The target is a four-helix bundle copper-binding protein from Halobacteria. Its site is a helical surface where acidic side chains (E90, E97, E98, E100, D130, E133) mix with two arginines (R101, R119) and the greasier Y94, V122 and W126.

Target sequence: MYQPTQSGHQQVGGTQPRGLTFEDTLTRDMRVALHDFEEVATVCNWCAEECLGEMGMEECARLCQDVADLAILNVQFIARDSPFGIDLAETFAYAAEECERECAQHPHDHCQECAAVLRRAVDSTWAMLDAFESIPQGRSQVPSQQY

Starting minibinder: SSSEEEAEDERKVAYLRALYLARLAEAKEKKARGELTLDDLKAYVEELVREVKKTGVSAESAYKLRKKYIYQAGFLFRDLGANADFDEYKRRYV

The predicted pose of the binder on its target:
Amino acid sequence: MYQPTQSGHQQVGGTQPRGLTFEDTLTRDMRVALHDFEEVATVCNWCAEECLGEMGMEECARLCQDVADLAILNVQFIARDSPFGIDLAETFAYAAEECERECAQHPHDHCQECAAVLRRAVDSTWAMLDAFESIPQGRSQVPSQQY
Amino acid sequence: SSSEEEAEDERKVAYLRALYLARLAEAKEKKARGELTLDDLKAYVEELVREVKKTGVSAESAYKLRKKYIYQAGFLFRDLGANADFDEYKRRYV
């Protein structure tokens, strides 16, 4: 289950103002990650298809397919507030970094675009996950004694 | 008893998490200034391994922390042309 940033705003007994959208229920970091998951799903599926048309690109195609599948599942889990969403997002971040490393080695335009999209998605995924793990007290984020 | 051990482990994990988020932020700032070196990144990973051991978190927590923060440094290693060092840390600790 994603950390409750505000499932409570949809409490029984109250009505939401006109115009509430699904995105109004998410944190900013979740909205950014959600957008990136959707882009990964699109671009990495395209990259996988292009790779299948090229000799020697089987590993890139396989990783892009897997990562695109994980991104699609992230979208679904965010929409449903799945209790497994944190674990899935972590798995996605690891797989996406491996896929990015593979794509970045290849000069094809589809590989380079996929690598750029994946790098952005990895960063936004960790931003979302780290915000969930942060306690709303200033000392939970940065130990000051080292500095 | 088991609940107390979990609570203590969680506090240690929170301390380590805060430490390494700070180290990653510091590394990213150095990179933005063109001052990040491979020795800096290696020192951060070696500090992570040392502090995880010193703090005495559970083996499961130790693995999760090493994996999470070594991977989060991965792009910095790549940007410095040091994928081989990243692969070695991943092999050794993940």

All structures and outcomes here come from computational prediction rather than measurement, so real binding may differ. Each round mutates the incumbent, the best binder so far, and is compared with it.

Q: What do L19→Y in the binder's helix 1 and Q72→M in helix 3 do together?

A: Predicted binding is greatly reduced. Position 19 has no steady target contact with either side chain. M72 rests on the target's W126 as glutamine did, though the binder shifts. These contacts do not explain the drop.

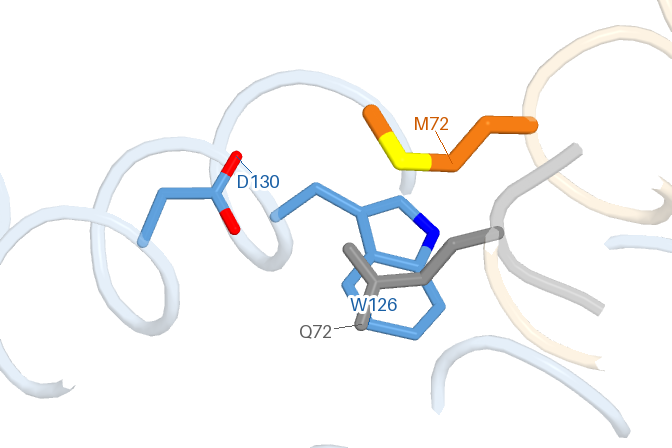
Q72→M beside W126 and D130, with the old side chain gray, the new one orange and target residues blue. Each close-up shows one of several predicted models, with close polar atoms joined by dashes; a bond that most other predictions lack is treated as absent in the text.

Q: What about R78→L alone, in helix 3?

A: Computed binding falls sharply, and no reliable pose emerges. The arginine formed a salt bridge with the target's E100, despite lying near the target's positive R119. Leucine cannot pair with a carboxylate, so the bridge probably outweighs that repulsion.

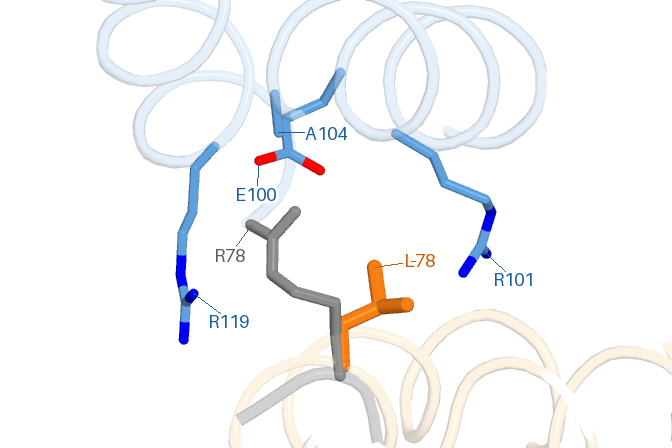
R78→L laid onto the earlier pose, near the target's E100, R101, A104 and R119.

Q: How does the binder fare with Y71→W in helix 3 and F86→Q in helix 4?

A: It is predicted to bind more weakly. Y71 lay against the target's Y94, E97 and E98, hydrogen-bonding to E98. Tryptophan, bulkier and without a hydroxyl, keeps only Y94 and E97. Position 86 trades packing on the target's R101 for a hydrogen bond to E97, and the pose moves. Either mutation could be responsible.

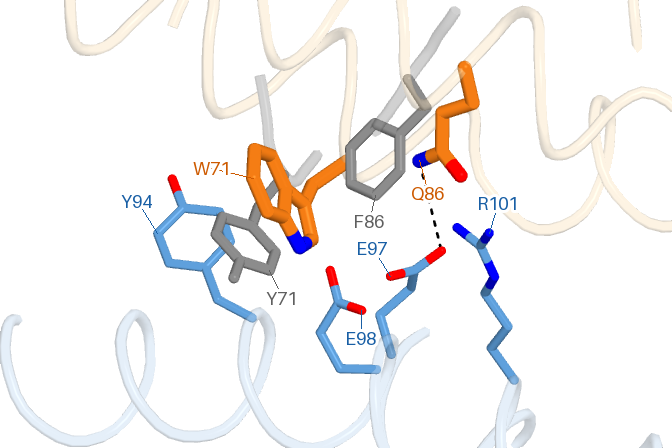
Y71→W and F86→Q with the target's Y94, E97, E98 and R101.

Q: Suppose L21→Q in helix 1 is paired with D79→N in helix 3?

A: The pair is expected to hurt badly, leaving the binder's placement uncertain. L21 sat against the target's D130, and D79 made a salt bridge with the target's R119. Asparagine keeps aspartate's shape without its charge, a plausible cost, though L21→Q may contribute too.

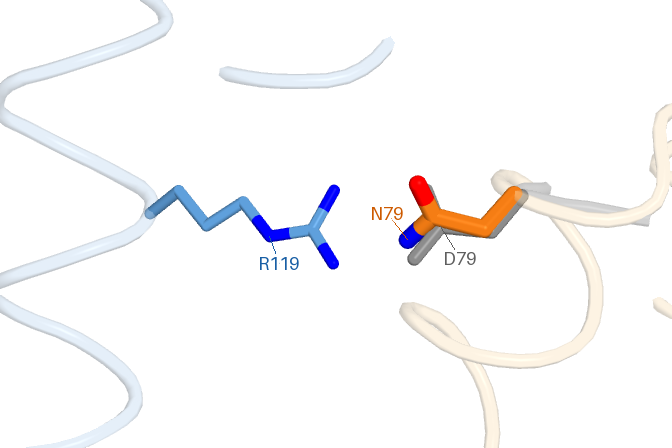
D79→N laid onto the earlier pose, next to the target's R119.

Q: What follows from K67→E in helix 3 with F86→L in helix 4?

A: Predicted binding drops steeply, with no dependable pose. K67 lay along the target's Y94, and F86 against the target's R101. Glutamate brings negative charge toward an already acidic surface, while leucine lacks a flat ring to set against arginine. Both are possible causes.

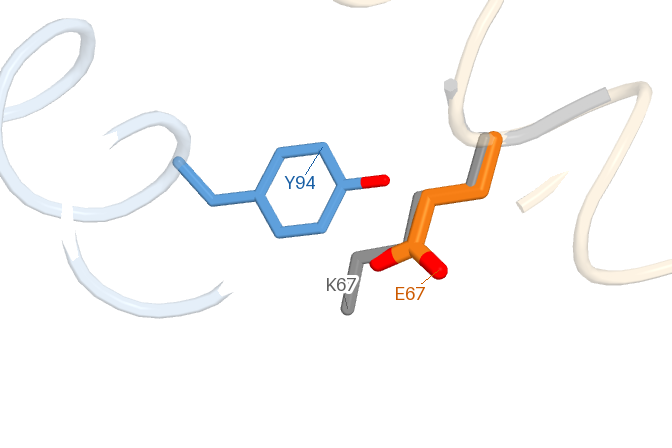
K67→E laid onto the earlier pose, beside the target's Y94.

Q: And Y71→F with F75→I, a turn apart on helix 3?

A: This variant is predicted to bind far worse and cannot be placed with confidence. Phenylalanine at 71 lacks the hydroxyl for bonding to the target's E98. F75 spread across the target's E97, E100, R119 and V122, a span that shorter, branched isoleucine may not cover.

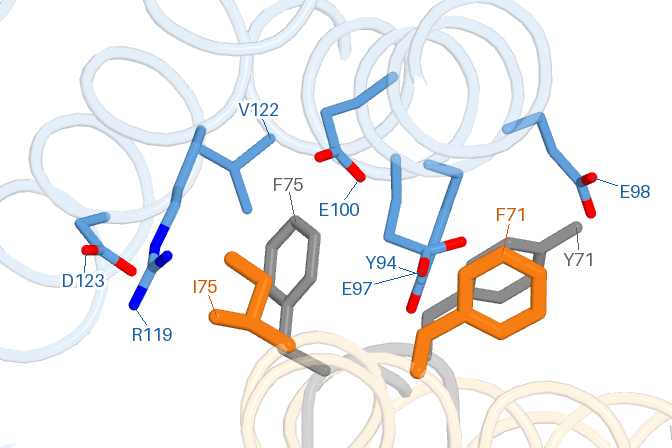
F75→I and Y71→F among the target's Y94, E97, E98, E100, R119 and V122.

Q: What happens with N83→S and F86→S, both in helix 4?

A: Computed binding goes down. N83 hydrogen-bonded to the target's R101 and F86 leaned on it, whereas neither serine holds a steady contact, presumably for lack of reach. The binder shifts, its L21 leaving the target's D130 and its K90 gaining a salt bridge to the target's E97.

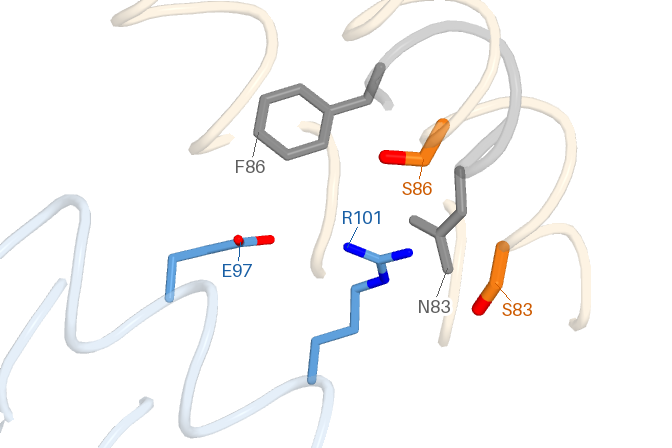
N83→S and F86→S near the target's E97 and R101.

Q: How does K67→Y do by itself?

A: It is expected to hurt a great deal, and no convincing pose is found. A ring might seem a natural partner for the target's Y94, but it does not stand in for lysine. With the glutamate variant, this suggests that the position favors a flexible, positive side chain, perhaps because the target's E90 is nearby.

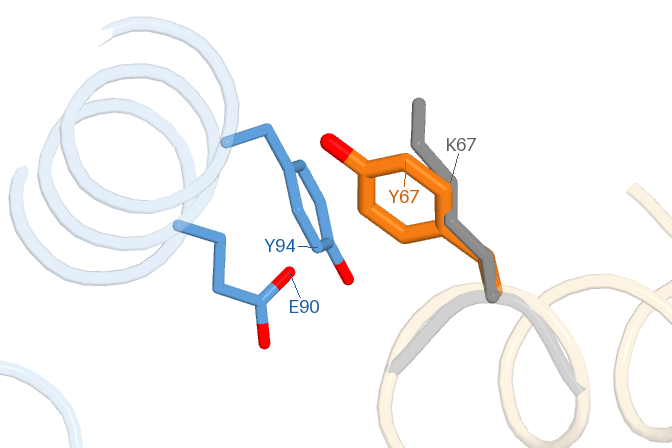
K67→Y laid onto the earlier pose, with the target's E90 and Y94.

Q: What comes of E47→K in helix 2 with K68→R in helix 3?

A: Predicted binding is improved, and this becomes the incumbent. R68 keeps lysine's packing on the target's W126 and its salt bridges to D130 and E133, adding a backbone hydrogen bond with Y94. Arginine's broad, flat tip plausibly suits a ring flanked by acids. Position 47 has no steady contact before or after, but its charge reversal could matter, so the credit cannot be divided.

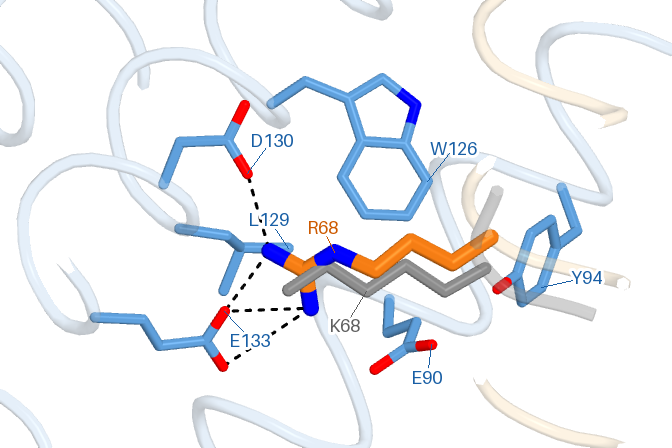
K68→R among the target's E90, Y94, W126, D130 and E133.

Q: Where do R68→G and R78→M, both in helix 3, lead?

A: Computed binding plunges, and the pose is no longer trustworthy. Glycine removes the side chain that met the target's W126, D130 and E133, and may loosen the helix. Methionine, like leucine earlier, has no charge to offer the target's E100.

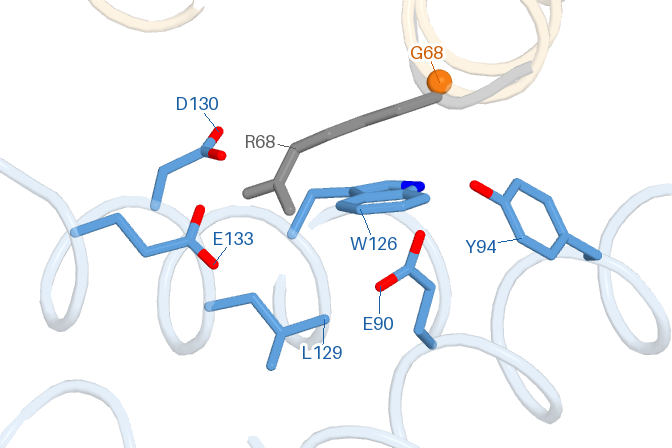
R68→G laid onto the earlier pose, facing the target's Y94, W126, D130 and E133.

Q: What is the effect of R68→K together with Y71→L?

A: The binder is predicted to bind much more weakly. K68 retains the packing and salt bridges but drops the hydrogen bond with the target's Y94. In a shifted pose, L71 touches Y94 alone, giving up the target's E97 and E98. Since lysine served at 68 in the starting design, suspicion falls mainly on losing the tyrosine.

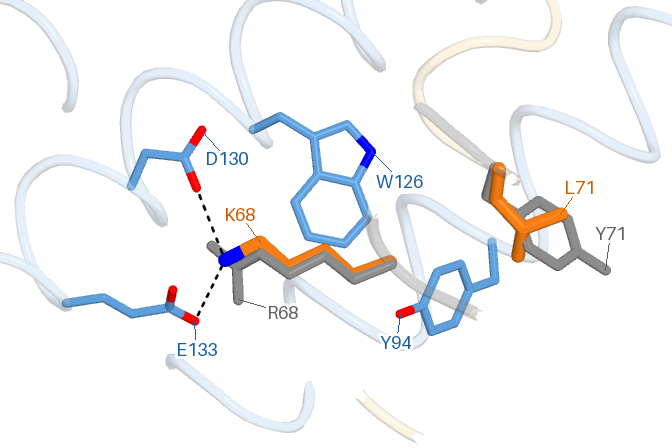
R68→K and Y71→L with the target's Y94, W126, D130 and E133, the old binder laid onto the new pose.

Q: What about R17→K in helix 1 and N83→D in helix 4?

A: The variant is predicted to bind more tightly and takes over as incumbent. K17 packs and pairs with the target's E133 just as arginine did. D83 replaces a neutral hydrogen bond to the target's R101 with packing and a salt bridge. That charge pairing is the likelier source of the gain, although neither mutation is tested alone.

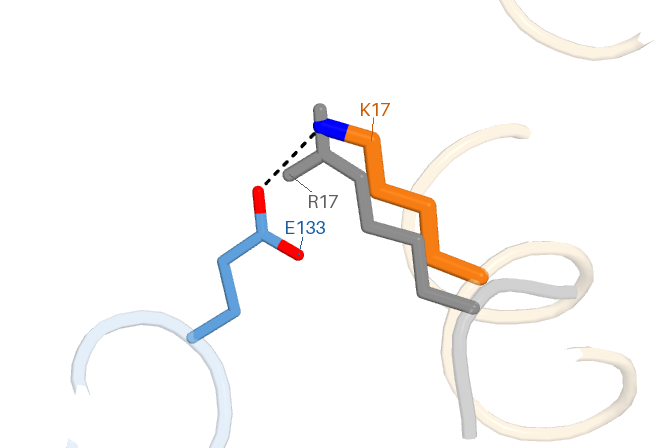
R17→K beside the target's E133.

Q: How does the single mutation K90→M in helix 4 turn out?

A: Predicted binding is reduced. The binder's lysine formed a salt bridge with the target's E98, which methionine only grazes. The two side chains are similarly long and flexible, so charge appears to be what counts.

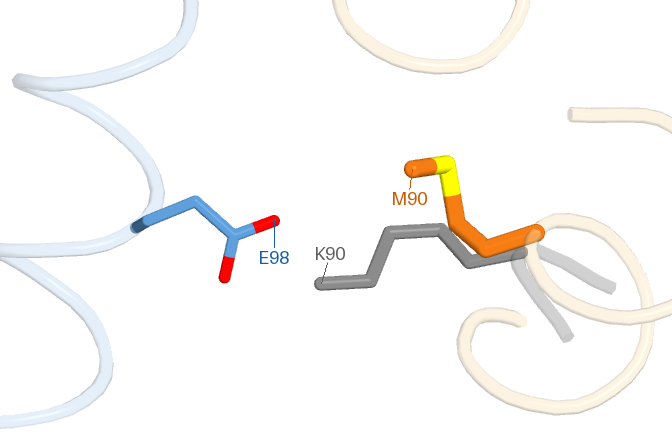
K90→M next to the target's E98.

Q: What if F75→Y in helix 3 is combined with D83→N in helix 4?

A: Computed binding goes down a long way. The pose shifts, and Y75 keeps the target's R119 but loses E100 and V122, perhaps because its hydroxyl does not fit. N83 gives up the salt bridge and hardly reaches the target's R101. Each mutation costs contacts, so both may matter.

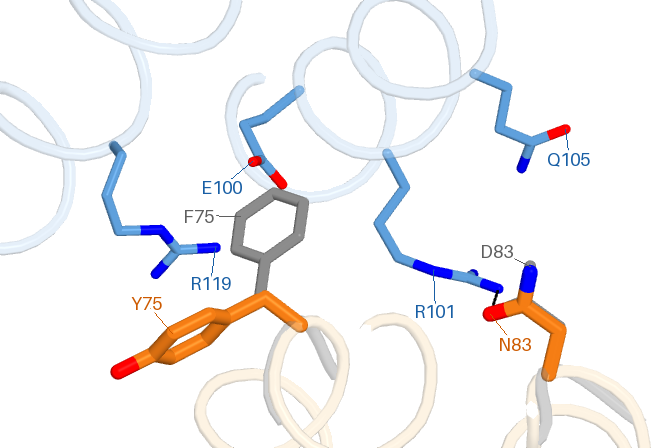
F75→Y and D83→N with the target's E100, R101 and R119, the old binder laid onto the new pose.

Q: And F75→E with D79→M, both in helix 3?

A: The combination is expected to hurt. As the binder shifts, M79 loses the salt bridge to the target's R119, and E75 takes it up, adding a backbone hydrogen bond with the target's E97. That handover may limit the damage, but E75 leaves the target's V122 and sits near its like-charged E100 and D123.

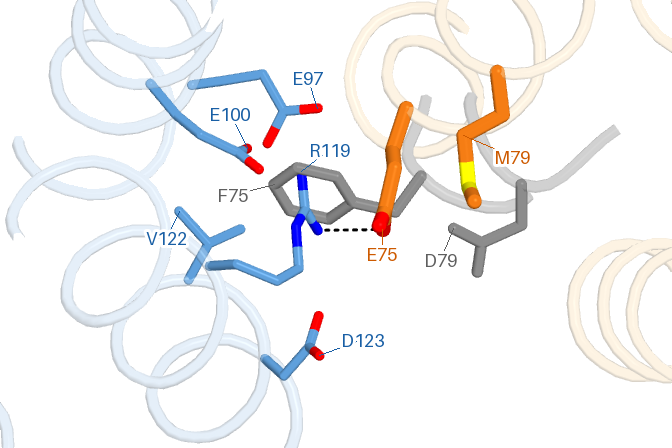
F75→E and D79→M among the target's E97, E100, R119, V122 and D123.

Q: What does Q72→R do on its own in helix 3?

A: It is expected to help, and it is carried forward. R72 still lies on the target's W126 and adds a salt bridge to D130, which the binder's R68 releases. Glutamine and methionine offered only packing here, so arginine probably gains by serving both the ring and the acid.

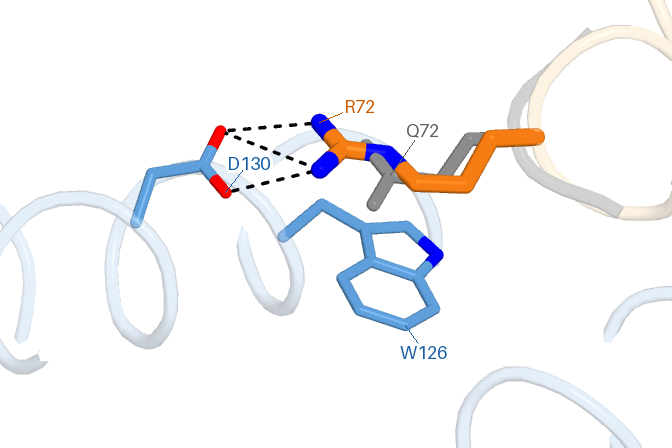
Q72→R beside the target's W126 and D130.

That variant is the best overall. It carries R17→K, E47→K, K68→R, Q72→R and N83→D, and is predicted to bind far better than the starting design, with a confidently modelled interface.

Final minibinder: SSSEEEAEDERKVAYLKALYLARLAEAKEKKARGELTLDDLKAYVEKLVREVKKTGVSAESAYKLRKRYIYRAGFLFRDLGADADFDEYKRRYV

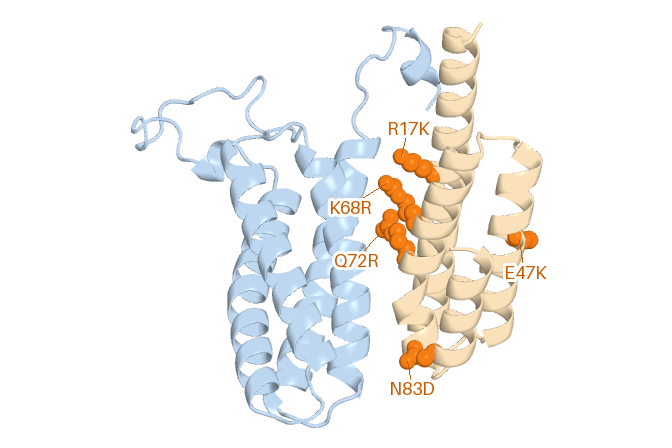
The final complex, with the target pale blue, the binder pale orange and side chains that differ from the start as orange spheres.

The predictions favor a binder whose helix 3 carries the interface, with aromatic rings in the middle and matched charges around them. Binder position 71 is best served by tyrosine, spanning the target's Y94, E97 and E98, and position 75 by phenylalanine, covering the target's E100, R119 and V122, although both were only changed in pairs. Arginines at 68 and 72 lie on the target's W126, the first pairing with its E90 and E133 and the second with D130. Lysine suits position 67, against the target's Y94.

Elsewhere, the predictions favor positive side chains at binder positions 17, 78 and 90, facing the target's E133, E100 and E98 respectively. Aspartate at 79 meets the target's R119, while the binder's D83, D87 and F86 gather around the target's R101. They disfavor swapping salt-bridging residues for neutral ones, putting an acid or a ring at 67, and replacing the central aromatics, even with close relatives.